Engineer: The target's N-terminal methionine sits between the heavy chain (HC) and light chain (LC) of an antibody Fv. The target is a HigA family addiction module antidote protein.

Target: MLQHAAHPGEVLKDELEELGITPTELARQIDVPANRMSQIIQGKRSITGDTALRLGHWFKTDPQFWMNLQAQFDLVAAQETAGETIQALPTRPTEQGASTQPR

Starting design: VH: QVQLVQSGAEVKKPGASVKVSCKASGYTSTNLISNWVRQAPRQGLEWMGMINLAVGLIRYAQKFKDRVTMTRDTSTSTVYMELSSLRSEDTAVYYCARNPIFITEDNNKVYWGQGTLVTVSS VL: DIVMTQTPLSLSVTPGQPASISCRSSESLLSINGKTSLYWYLHKPGQPPQLLIYLVSNRASGVPDRFSGSGSGTDFTLKISRVEAEDVGVYYCMQSKYYRGTFGGGTKVEIK

The predicted pose of the binder on its target:
């Protein structure tokens, strides 16, 4: 059972191992610096729109997939770091007499 | 509260395929990881694969990757597991399960279907 | 896939006595985001599995505090401080590093 969102680099590493292709070779084929690819695989660097487009092209998949993975990871990481603090913050006021929202 | 209802028991011959359904009802937006787990008689639990319904990521256990297909129908809140080239050792109870993408003190519940018995015999 | 090895295969425990179950993985379960994706389940006959412990040491909702989990890297332990009749069943460790799950072989717990 998956209980956390992995960094998109972990997913990418898994795909490359299945195909038998090194991160260095992928970096060369999609024209990104090898150190950028290494940092993504290690979870030290986020996938950006540019990288997502290059990966989507290479994998013949929708680049939105990579952006969705990154967004999910970022939300989970933020929840773990600041979730209690955020939960204590106020919410938008409910207009008195206009709302029937249950408590 | 999420409830998972699976399709009924099936009897199959070796070489056939089976497709088990799992329909979710209730508020499912917090439990978007869909899993399939089986248990053969006198055996342990065996994870078969998953769909992350939020992002469309699908992963299969290596043992099953050439024979299993997991799909979804978002309009009916139903996921499917199809296992092909059945053998007698595939006789088992098959469970679907739903868990959250990220777990907190307030959201750490895993929901399970009732199980579906698949019997493979000649 | 990551292999999960549980010991013992079974335990027969006098009510009120402690129990300890070991789980070992074939590789480290620590992922690059600092999480260790290790879970404990209890499976009672005629019921679906029940999550007991998530992320090594956190009890799931409704799980009594006599259950505790610990460990790191490749070695993990579930402890029951005082076994009760309702604790009978088969206990499984489970990992989900890399989005591919693996269950341990199970440990059957019985009351003497």

Analyst: None of these binders has been made or assayed; structures and binding effects alike are predictions. Numbering is sequential along each chain, and residues without HC or LC are the target's.

Engineer: LC S37, in CDR-L1, hydrogen-bonds to H4. LC S37Y: keep or toss?

Analyst: Keep; predicted binding improves, making this the running best. The tyrosine lies against H4, and that broader contact probably outweighs the lost hydrogen bond and a lost salt bridge between LC K35 and E80.

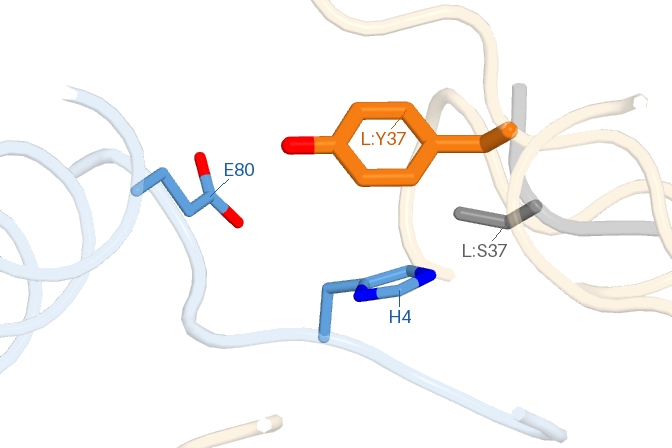
LC S37Y beside H4 and E80, with the old side chain gray, the new one orange and target residues blue. In every panel, a dashed line is a polar contact in that particular model; only those that persist from model to model count as bonds in the text.

Engineer: HC D106, in CDR-H3, has no lasting target contact; LC S96, in CDR-L3, touches Q3 and hydrogen-bonds to H4. Do HC D106S and LC S96G compromise recognition?

Analyst: No, predicted recognition improves, and both carry forward. Neither new residue holds the target, but HC I101 gains A5 and V76, and LC S31 bonds to E10. The benefit may be indirect, and neither mutation can be credited alone.

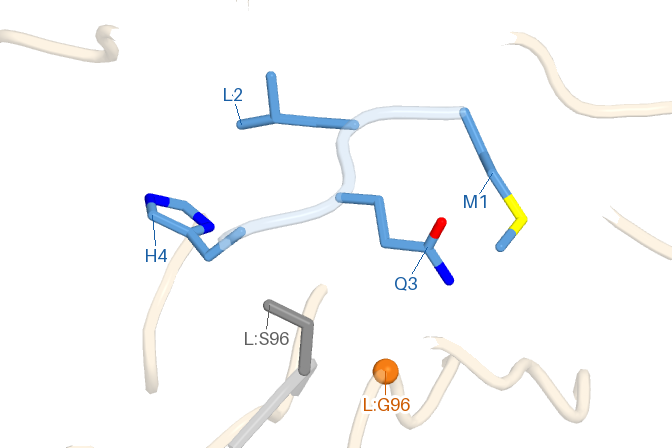
LC S96G with M1, L2, Q3 and H4.

Engineer: LC Y37 now rests on H4 and bonds to the A5 backbone. Does binding rise after LC Y37D?

Analyst: No, it is predicted to fall, so tyrosine stays. Aspartate only grazes H4. Like the original serine, it is probably too small to cover the histidine.

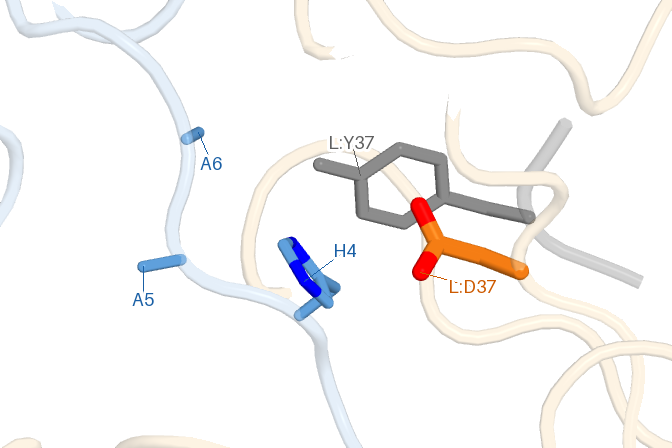
LC Y37D with H4, A5 and A6.

Engineer: HC I33, in CDR-H1, touches Q3, and HC N52, in CDR-H2, hydrogen-bonds to Q72. Is HC I33L with HC N52L favourable?

Analyst: No, the prediction is strongly unfavourable. The leucines keep those neighbours, but the Q72 hydrogen bond disappears. Leaving that amide unpartnered may be costly, though the mutations cannot be separated.

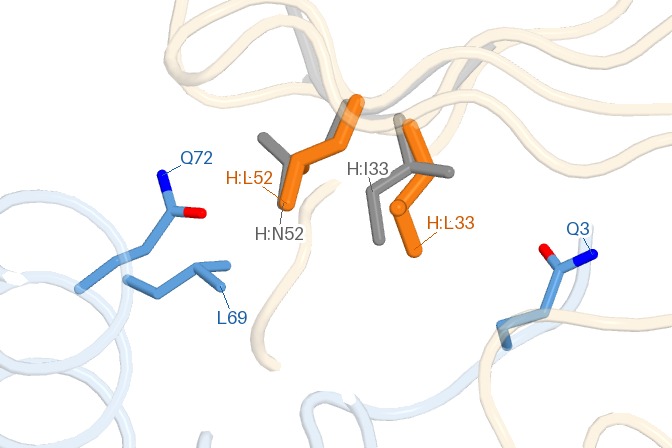
HC I33L and HC N52L with Q3, L69 and Q72.

Engineer: LC N33, in CDR-L1, leans on F73. How does LC N33Y affect the bound state?

Analyst: The modelled bound state is destabilised. Tyrosine keeps F73 and reaches A77 and E80, but HC N99 loses its Q3 backbone bond and HC I101 leaves A5 and V76. The added bulk may unsettle CDR-H3.

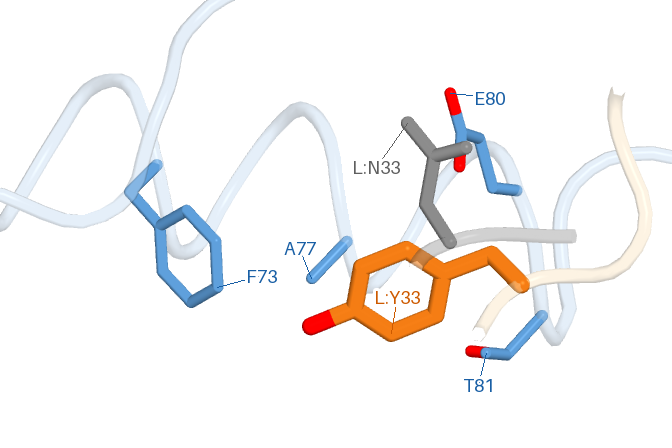
LC N33Y with F73, A77, E80 and T81, the old binder overlaid on the new pose.

Engineer: HC N99, in CDR-H3, touches L2 and bonds to the Q3 backbone. Sort HC N99I: stronger binder, weaker binder or no change?

Analyst: Weaker binder, by prediction. Isoleucine contacts M1 and Q3, but its side chain cannot hydrogen-bond, which probably matters beside exposed target backbone.

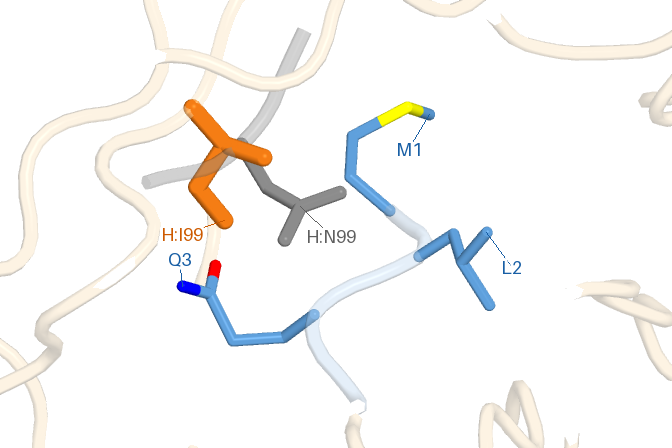
HC N99I with M1, L2 and Q3.

Engineer: HC V55, in CDR-H2, nestles against N68, L69 and Q72, while LC N33 still meets F73. HC V55T with LC N33D: keep or toss?

Analyst: Toss; predicted binding worsens. Threonine retains valine's neighbours, while aspartate leaves F73 and merely brushes Q3. Added polarity or charge may suit these partly hydrophobic patches poorly; either mutation could be responsible.

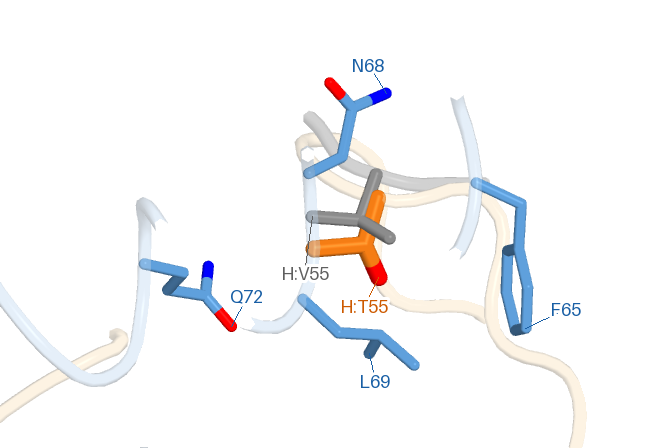
HC V55T with F65, N68, L69 and Q72.

Engineer: HC I101, in CDR-H3, contacts A5, Q72 and V76. Does HC I101T compromise recognition?

Analyst: Yes, predicted recognition is compromised. Threonine loses A5 and only skims Q72 and V76. Bridging the target's N-terminal segment and this helix seems to need the larger hydrophobic side chain.

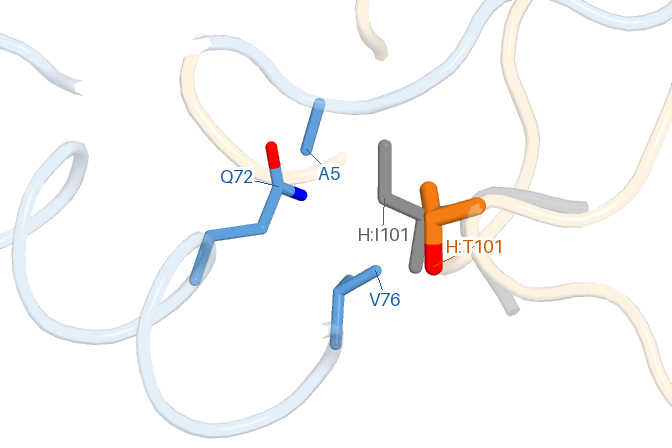
HC I101T with A5, Q72 and V76.

Engineer: HC I33 touches Q3. LC Y99, in CDR-L3, covers A5, A6 and V11, and its backbone bonds to Q3. Does binding rise after HC I33H with LC Y99N?

Analyst: No, computed binding falls. Histidine adds a hydrogen bond to Q3, but asparagine retains only A6. Lost aromatic packing is a plausible cause, though it is not isolated here.

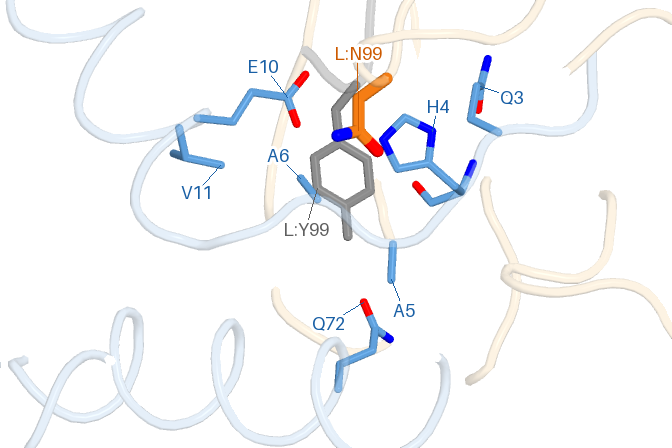
LC Y99N with Q3, H4, A5, A6, E10, V11 and Q72.

Engineer: HC F102, in CDR-H3, spans L75, V76 and Q79, and LC Y99 retains the contacts just described. Is HC F102L with LC Y99W favourable?

Analyst: No, it is predicted to be highly unfavourable. Leucine holds only V76. Tryptophan meets H4, A5, A6 and Q72, giving up V11 and the Q3 bond. Reduced helix coverage, the bulkier ring, or both could explain it.

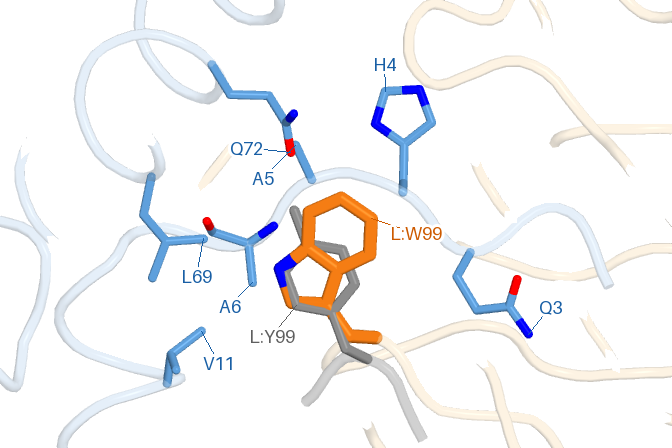
LC Y99W with Q3, H4, A5, A6, V11, L69 and Q72.

Engineer: HC V55 sits against N68, L69 and Q72; LC L55, in CDR-L2, touches H4. What do HC V55D and LC L55S do to the bound state?

Analyst: It is greatly destabilised in the prediction, with no reliable pose from which to read contacts. Burying a charge against the helix and reducing cover over H4 are only possible explanations.

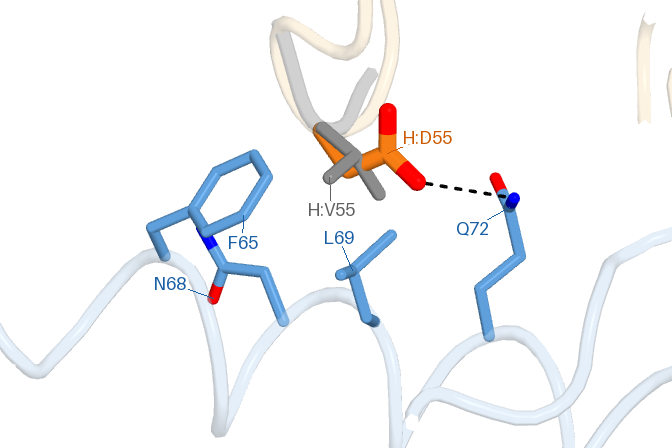
HC V55D with F65, N68, L69 and Q72.

Engineer: HC L32, in CDR-H1, has no persistent target contact; HC V110, in CDR-H3, touches M1 and L2. Sort HC L32Y with HC V110D: stronger, weaker or no change?

Analyst: Stronger predicted binder, and both join the running best. Tyrosine makes no steady contact, while aspartate keeps M1 and L2 and hydrogen-bonds to their backbone. A carboxylate plausibly suits the chain's amino end, although the gain belongs to the pair.

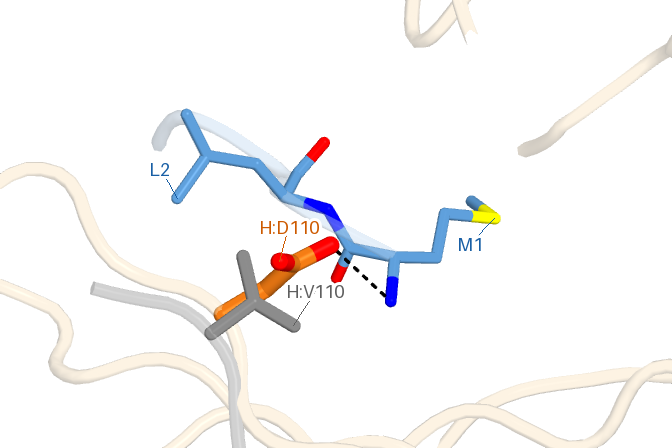
HC V110D with M1 and L2.

Engineer: LC R100, in CDR-L3, forms salt bridges with D14 and E18, and its backbone bonds to Q3. LC R100F: keep or toss?

Analyst: Toss; expected binding worsens. Phenylalanine hardly reaches D14, the salt bridges vanish and the pose shifts. This acidic helix face probably needs a positive partner.

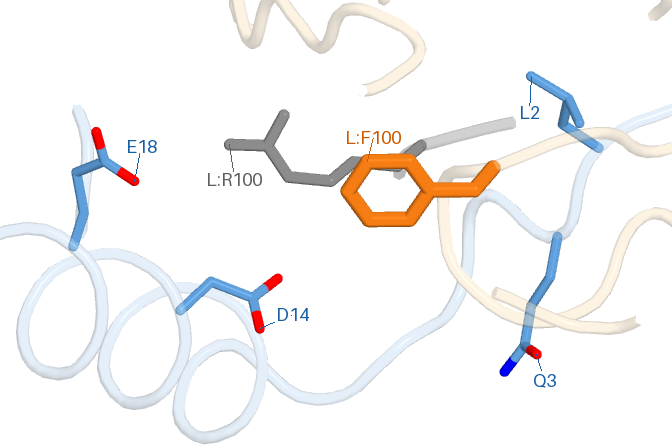
LC R100F with L2, Q3, D14 and E18.

Engineer: HC N35, in CDR-H1, touches M1 and bonds to Q3; HC F102 covers L75, V76 and Q79. Do HC N35E and HC F102V compromise recognition?

Analyst: Yes, modelled recognition suffers. Glutamate trades the Q3 bond for one to the M1 backbone, and valine reaches only L75. Both designs that shrink HC F102 lose ground, suggesting the ring matters, but each carries another mutation.

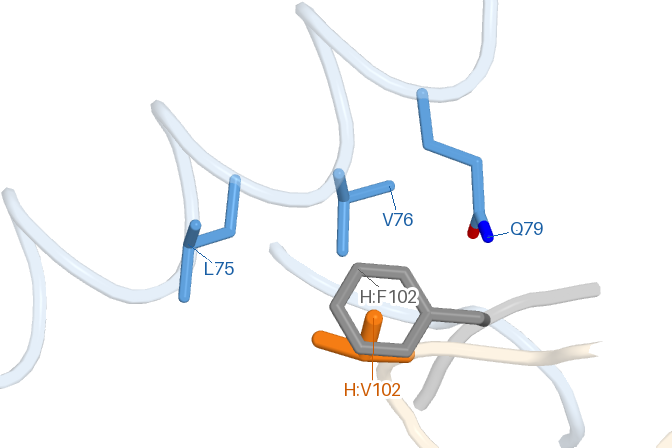
HC F102V with L75, V76 and Q79.

Engineer: HC N108, in CDR-H3, just brushes L2. Does binding rise after HC N108L?

Analyst: No, predicted binding stays about flat, and the running best stands. Leucine settles against L2 while HC F102 loses Q79, so the effects may cancel.

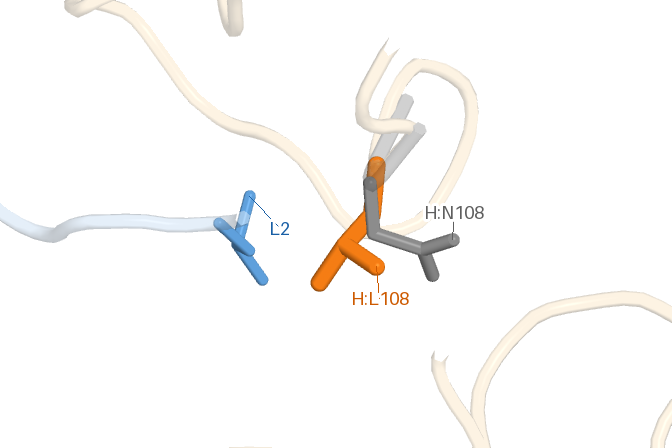
HC N108L with L2.

Engineer: Which design is best overall?

Analyst: The one carrying LC S37Y, LC S96G, HC D106S, HC L32Y and HC V110D. It is predicted to bind far better than the start, with a confidently modelled interface.

Best design: VH: QVQLVQSGAEVKKPGASVKVSCKASGYTSTNYISNWVRQAPRQGLEWMGMINLAVGLIRYAQKFKDRVTMTRDTSTSTVYMELSSLRSEDTAVYYCARNPIFITESNNKDYWGQGTLVTVSS VL: DIVMTQTPLSLSVTPGQPASISCRSSESLLSINGKTYLYWYLHKPGQPPQLLIYLVSNRASGVPDRFSGSGSGTDFTLKISRVEAEDVGVYYCMQGKYYRGTFGGGTKVEIK

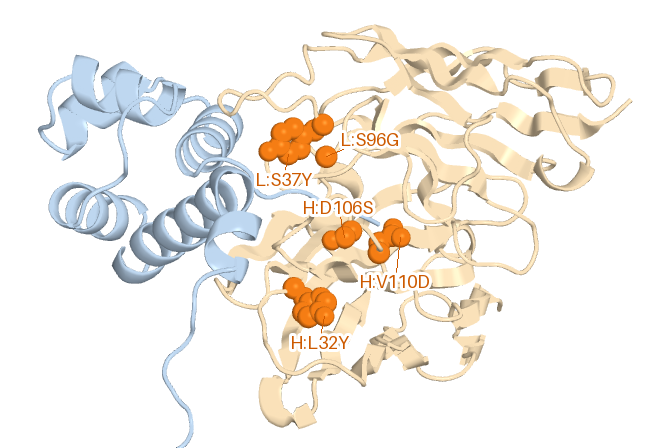
The whole final complex, target pale blue and binder pale orange, with side chains that differ from the start as orange spheres.

Engineer: What does this target want from a binder?

Analyst: The predictions favour a pocket for its N-terminus. HC W47, HC W112, LC Y41, LC M94 and LC F103 surround M1, while polar HC N99 and acidic HC D110 hydrogen-bond to the target's opening stretch of backbone. An aromatic ring at LC 37 covers H4, and LC Y99 covers A5, A6 and V11.

Along the helical surface from F65 to Q79, they favour a sizeable hydrophobic residue at HC 101. Paired mutations suggest, less firmly, keeping aromatic HC F102, nonpolar HC V55 and hydrogen-bonding HC N52. The acidic patch of D14, E15 and E18 calls for positive charge, supplied by LC R100 and HC R59.

They argue against shrinking LC Y37 or HC I101, replacing HC N99 or LC R100 with hydrophobic residues, and putting a bulky ring at LC 33. Added local contact may not help when it costs contacts elsewhere.